Interviewer: This site on a Pseudomonas antitoxin mixes greasy helix surfaces with acidic side chains. How does a nanobody cover the first while accommodating the second?

Target: MNSPLFSSVVAYAQQCERQLAEILHLRPNLDRKQVSAWVDEQSHARADSDPLQLLRLINAKVRSGKRLPWE

Starting nanobody: EVQLVESGGGLVEAGGSLRLSCVASGLSLQFVDMAWFRQVPGQEREFVSHISNSGRNTYYADSVKGRFTISRDNAKNAMYLQMNELKPDDTAVYYCAAAGWTRGRVGSESAYPFWGQGTQVTVSS

Here is the predicted structure of the unmutated complex.
């Protein structure tokens, strides 16, 4: 078991899931597959587009009542 | 405990098929990029295939294109590799690997910090 690197990926995944859970709590009708697909597409298209950072952006828009990028 | 566990390896005749599975525990794969690599003893690990976190983007090594198909099922926290038209040259230990963000380096071993223990695939002629 590789401790430091595995811990880093686990923490990353947990932070992503926390962001998604908050987003869906605030907007329960939101489609989680659509959020995932958008994040995937952005992070794949641009080398500086970190999935966690993108989820934080979505969370901020939801908290401020703004339109999501795909709406 | 956090781990990636490969299964589905075995002995198969040339021209046959196998389906590998990689199941994660203690780690959600929802936003994690995944890949398969393979290794023959005494050689460096070779990239086989990559799948993005939503499954929308896939990449294959030239040597396996058209014969292998990568897929994932995030609800089951699993990734798969369907291997058809197997050749003796496909004999190797197959590893699943995970990364939070590959930064477009999908075929690079160093892009993936988290690895399973591997499953042996042996193709007889």
């Amino acid at each position: 078991m590789n401790s430091p690197l595995f811990s880093s990926v686990v923490a990353y995944a947990q932070q992503c899931e926390r962001q998604l859970a908050e987003i869906l709590h605030l907007r329960p009708n939101l489609d989680r597959k659509q959020v995932s697909a958008w994040v995937d597409e952005q992070s794949h298209a641009r080398a500086d587009s970190d999935p966690l950072q993108l989820l934080r952006l979505i969370n901020a828009k939801v908290r401020s009542g703004k339109r999501l990028p795909w709406e | 405990e956090v781990q990636l566990v490969e299964s589905g390896g075995g002995l198969v005749e040339a021209g046959g098929s196998l389906r590998l599975s990689c199941v994660a525990s203690g780690l959600s794969l929802q936003f994690v990029d995944m890949a398969w690599f393979r290794q023959v003893p005494g050689q460096e690990r070779e990239f086989v295939s990559h799948i993005s976190n939503s499954g929308r983007n896939t990449y294959y090594a030239d040597s396996v294109k058209g014969r292998f198909t990568i897929s994932r099922d995030n609800a089951k926290n699993a990734m798969y590799l369907q291997m058809n038209e197997l050749k003796p040259d496909d004999t190797a230990v197959y590893y699943c690997a995970a990364a939070g963000w590959t930064r477009g380096r999908v075929g690079s071993e160093s892009a993936y910090p988290f690895w399973g223990q591997g499953t042996q695939v042996t193709v007889s002629s």

Designer: We can follow it swap by swap, numbering each chain sequentially rather than by an antibody scheme. Every structure here is modeled, so every binding effect is a prediction.

Interviewer: The first step is G26S/S28Y in the binder's CDR1. G26 grazes target V10, and S28 hydrogen-bonds to target E17. What's the likely effect?

Designer: A predicted loss in binding. Y28 rests against E17 without the hydrogen bond, and S26 finds no steady partner. Losing that bond may matter, though the swaps aren't separated.

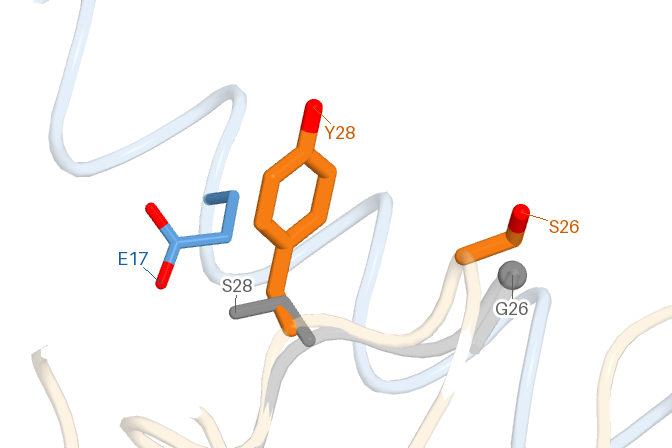
G26S/S28Y near target E17, with old side chains gray, new ones orange and target residues blue. These views use one predicted model apiece and draw its polar contacts as dashes; only those that persist from model to model count as bonds in the text.

Interviewer: Back on the starting design, S54 hydrogen-bonds to target D40, and P113 lies against target L5 and V9. Does S54N/P113M hurt?

Designer: Yes, predicted binding weakens. The variant has no reliable placement on the target, so contacts can't explain why.

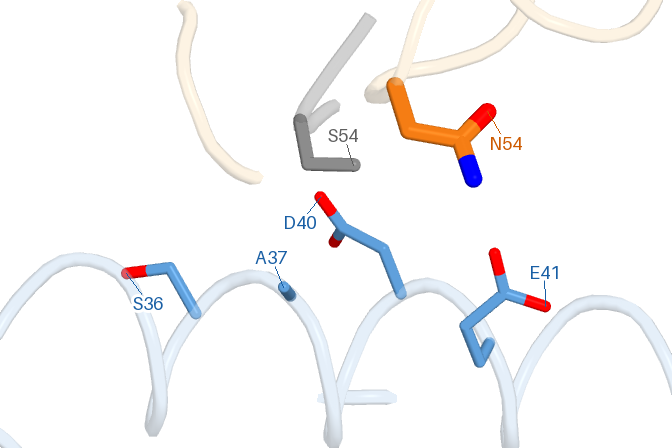
S54N beside target S36, A37, D40 and E41.

Interviewer: F31 nestles among target C16, L20, S36 and L55. If F31Q/P113L were made, removing that proline again, would binding suffer?

Designer: Yes, it's predicted to suffer badly. The pose is uncertain, but polar glutamine plausibly suits that greasy pocket poorly. P113L may contribute too.

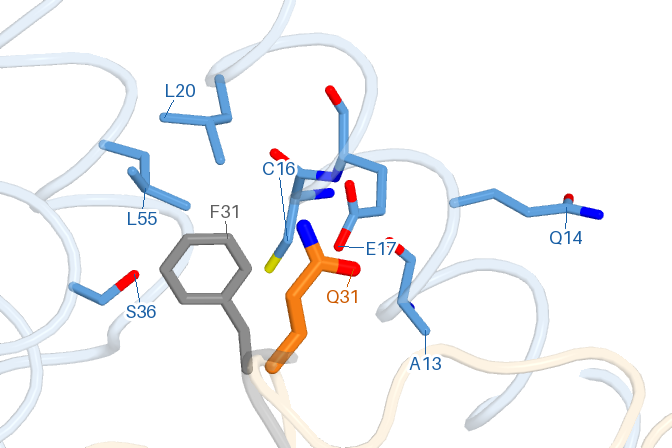
F31Q laid onto the earlier design's pose, near target C16, L20, S36 and L55.

Interviewer: Is G26P, at the glycine skimming target V10, worth synthesizing if my goal is a gain in predicted binding?

Designer: No, it's predicted to bind worse. P26 makes no lasting contact, and binder L27 shifts from target V9 toward A13. New hydrogen bonds appear elsewhere, so contacts explain little. Both glycine replacements accompany losses, so the loop may need its flexibility.

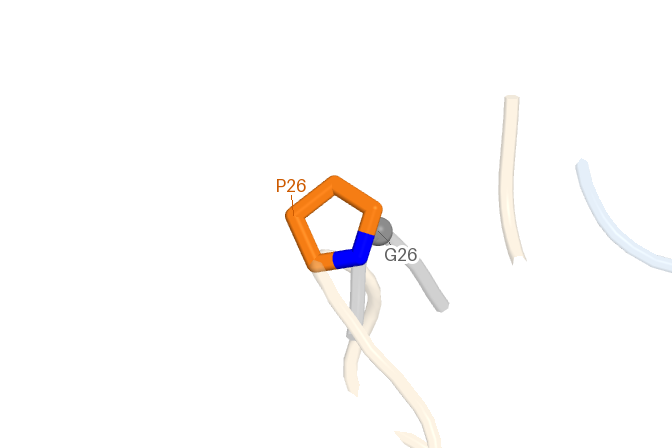
G26P, with no target residue close enough to draw.

Interviewer: L27 covers target V9 and V10, and F31 occupies its pocket. What should we expect from L27Q/F31G?

Designer: A large predicted loss, with no dependable pose. Two hydrophobic side chains go at once, which presumably leaves too little to bury.

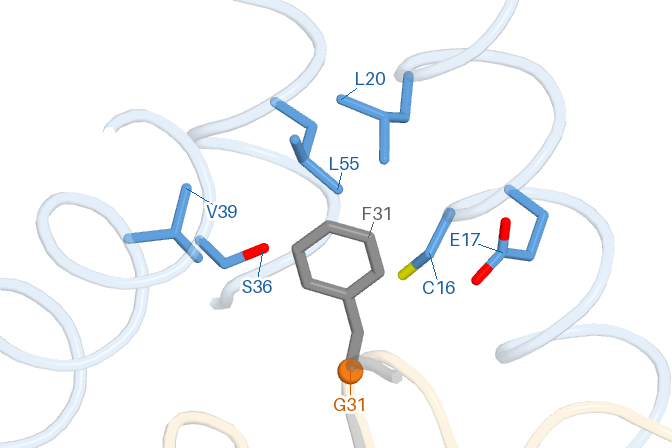
F31G laid onto the earlier design's pose, near target C16, L20, V39 and L55.

Interviewer: Y59 brushes target H44, while G100 just reaches target Y12 and P51. Does Y59F/G100L hurt?

Designer: Yes, modeled binding drops. Leucine might crowd the interface, or the tyrosine hydroxyl might matter, but the pose is too uncertain to tell.

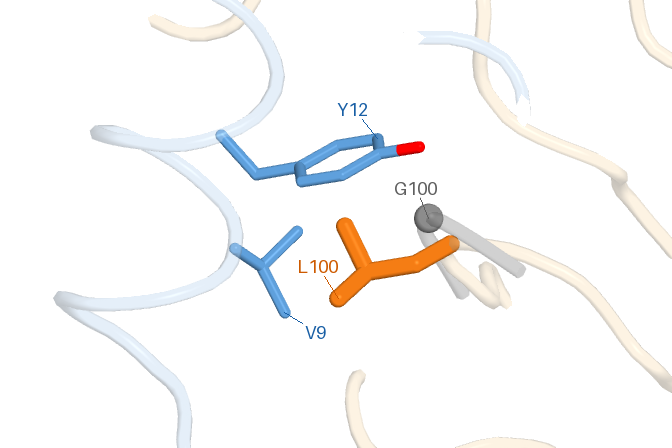
G100L near target V9 and Y12.

Interviewer: If P113S alone were made, changing the proline against target L5 and V9, would binding suffer?

Designer: No, it's predicted to hold steady. S113 hydrogen-bonds to V9's backbone, perhaps offsetting the lost packing. Proline seems dispensable, but without a gain the starting sequence remains the working design.

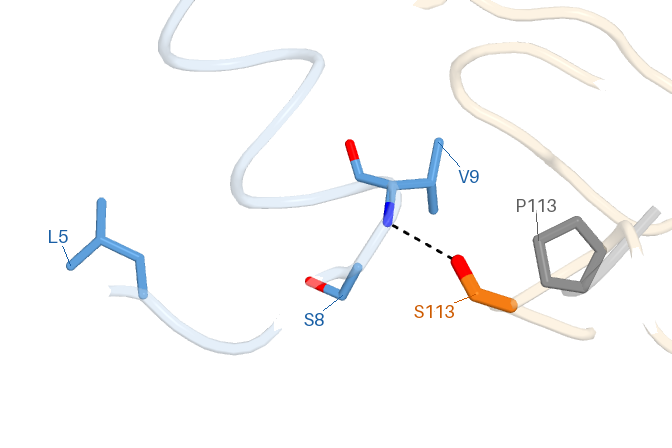
P113S beside target L5, S8 and V9.

Interviewer: V32 hardly reaches target A13, and D33 sits near target D40, another negative charge. Is V32I/D33S worth making?

Designer: Yes, predicted binding improves, and this becomes the working design. I32 settles against A13, while S33 has no steady contact. Binder N53 also gains a hydrogen bond to target S36. Fuller packing and relief of charge repulsion could both help.

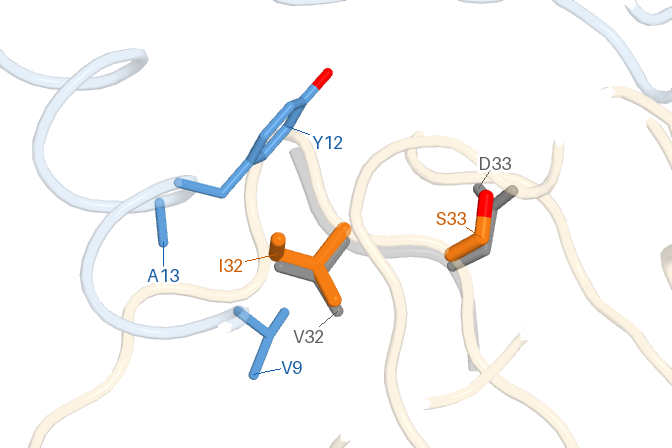
V32I/D33S near target V9, Y12 and A13.

Interviewer: F31 now also touches target V39, and R103 grazes target A47. What's the likely effect of F31L/R103Y?

Designer: Likely a large loss in modeled binding. L31 stays in the pocket but misses V39, Y103 meets A47, and the N53 bond to S36 disappears. Leucine may underfill the pocket, though removing a positive charge near an acidic loop could also cost.

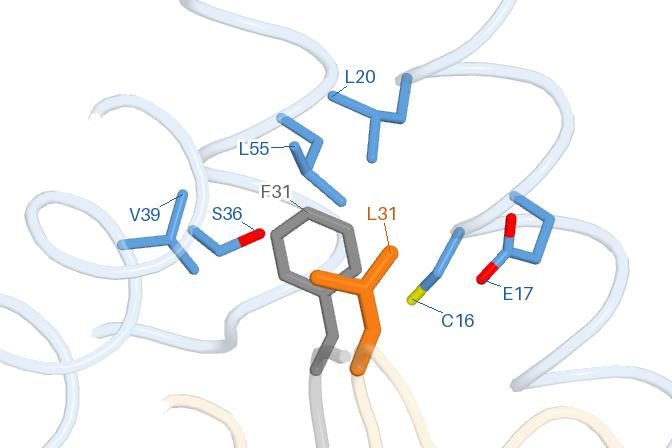
F31L among target C16, L20, S36, V39 and L55.

Interviewer: L27 lies over target V9 and V10, and Q30 hydrogen-bonds to target S36. Does L27F/Q30Y hurt?

Designer: No, it's predicted to help, and the working design takes both. F27 contacts V10 and A13. Y30 leans on target R32 while its backbone bonds to S36. The rings probably cover more helix surface, though neither earns the credit alone.

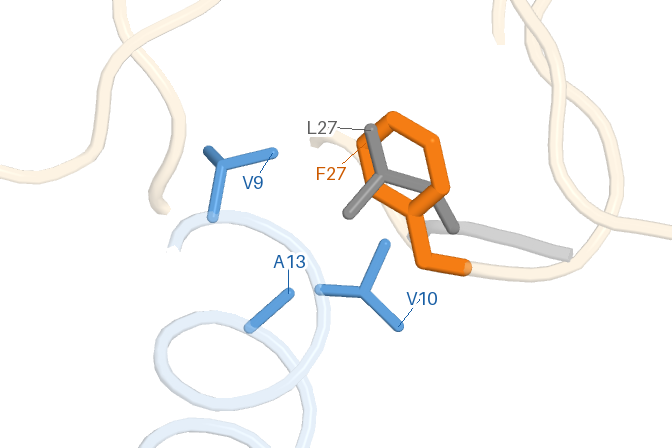
L27F beside target V9, V10 and A13.

Interviewer: Take that Y30, against target R32. Would binding suffer with Y30E?

Designer: No, it's expected to hold steady. E30 forms a salt bridge with R32, so charge pairing apparently substitutes for ring packing. Y30 stays.

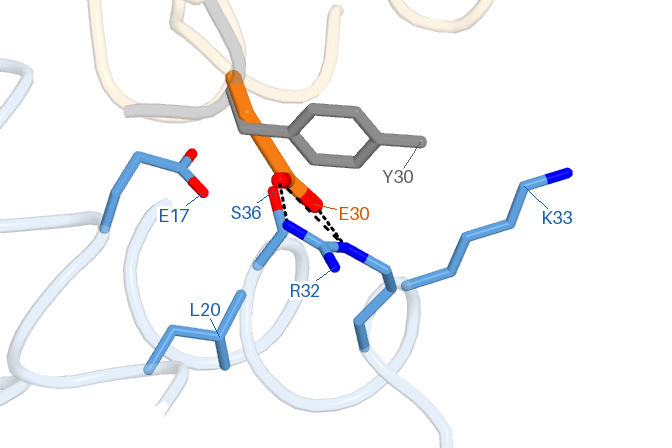
Y30E near target R32, K33 and S36.

Interviewer: W101 spans the target's D48 to P51 stretch and hydrogen-bonds to the S49 backbone. Is W101F worth synthesizing?

Designer: Probably not; predicted binding looks unchanged. F101 covers the same stretch plus target A47, without the bond. Aromatic coverage seems to matter more than that bond. W101 stays.

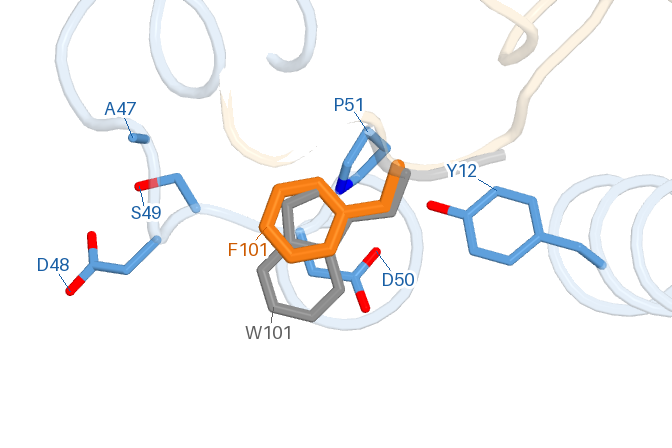
W101F against target A47, D48, S49, D50 and P51.

Interviewer: A99 only skims target V9. What's the likely effect of A99L?

Designer: No real change is predicted, so alanine remains. L99 finds no steady partner, and the extra bulk presumably buries nothing useful.

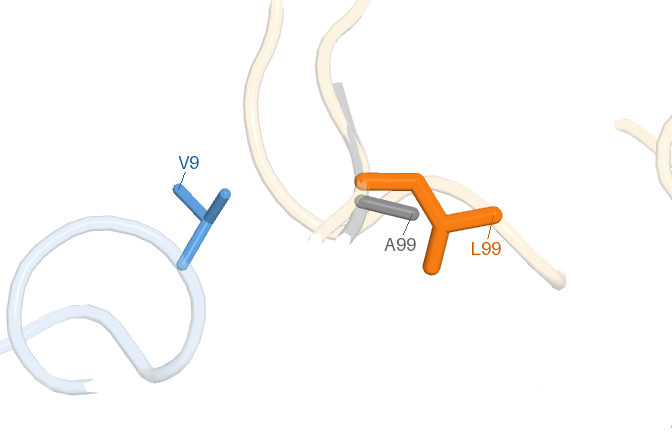
A99L near target V9.

Interviewer: Y30 engages target R32 and S36, with F31 in the pocket next door. Does Y30I/F31W hurt?

Designer: Yes, predicted binding falls. W31 keeps the pocket contacts and hydrogen-bonds to target E17, but binder S28 loses E17, and I30 makes only glancing contact. The larger ring may disturb the loop, or isoleucine may grip too little.

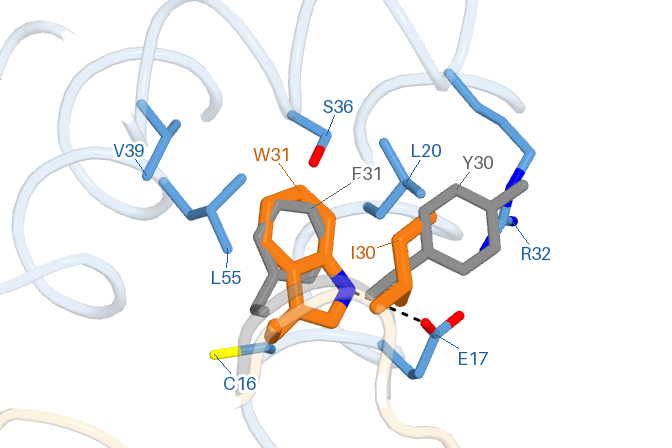
Y30I/F31W near target C16, E17, L20, R32 and S36.

Interviewer: N53 hydrogen-bonds to target S36 and touches target D40. If N53F were made, would binding suffer?

Designer: No, modeled binding actually improves, and the working design gains F53. Its ring contacts target S36, V39, D40 and P51, while binder F31 gives up V39. Since this swap stands alone, the gain is its own, probably because burying nonpolar surface outweighs the lost bond.

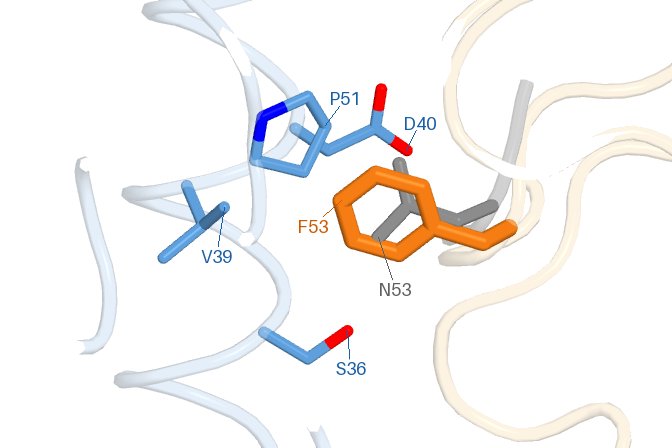
N53F against target S36, V39, D40 and P51.

Interviewer: F27 now covers target V9 and V10. Y30 lies along target R32 and S36, bonding to R32's backbone. Is F27Y/Y30A worth making?

Designer: No, it's expected to bind far worse. Y27 trades V9 for target A13 and Q14, bonding to Q14's backbone. A30 merely brushes target E17, and binder F31 and F53 both lose S36. Stripping position 30 may loosen this region, but the new hydroxyl could also shift the loop.

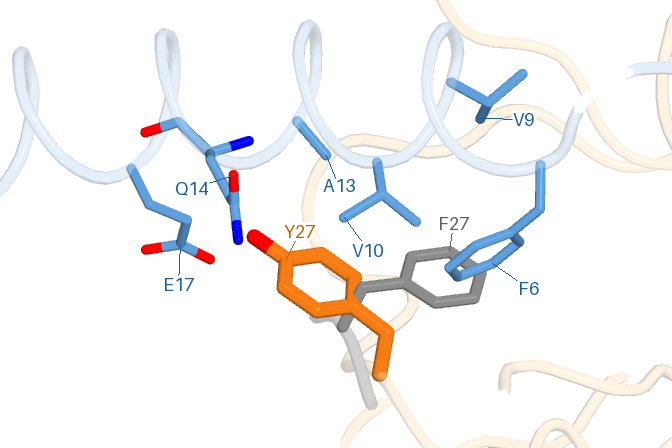
F27Y near target V9, V10, A13 and Q14.

Interviewer: Which design comes out best overall?

Designer: The one carrying L27F/Q30Y/V32I/D33S/N53F. It has a confidently modeled interface and is predicted to bind far better than the start.

Final nanobody: EVQLVESGGGLVEAGGSLRLSCVASGFSLYFISMAWFRQVPGQEREFVSHISFSGRNTYYADSVKGRFTISRDNAKNAMYLQMNELKPDDTAVYYCAAAGWTRGRVGSESAYPFWGQGTQVTVSS

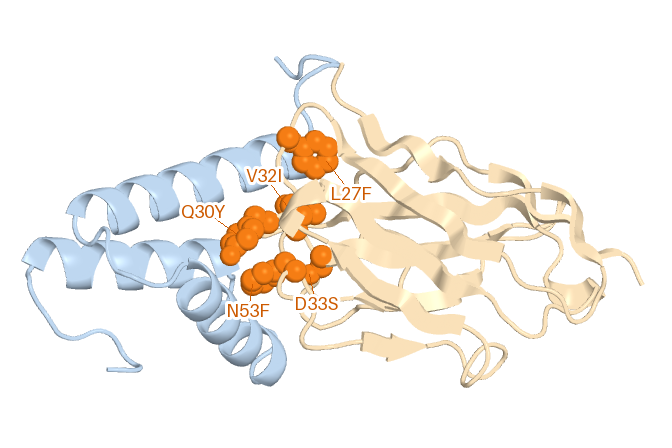
The final complex, with the target pale blue, the binder pale orange and side chains that differ from the start as orange spheres.

Interviewer: So what does this target want from a binder?

Designer: The predictions favor hydrophobic coverage: F27 and I32 over the target's V9, V10 and A13 face, F31 in its C16, L20 and L55 pocket, and F53 across its V39 and P51. Binder position 101 takes either tryptophan or phenylalanine along the target's acidic loop, and position 30 takes tyrosine or glutamate against target R32.

They also favor small polar partners for the acids, with binder S28 at target E17 and binder S52, S54 and N57 around target D40. They argue against proline at binder position 26 and, less directly, a negative charge at 33. Be wary of replacing F31, too: every variant without it is predicted to bind worse, although each also carries a second swap.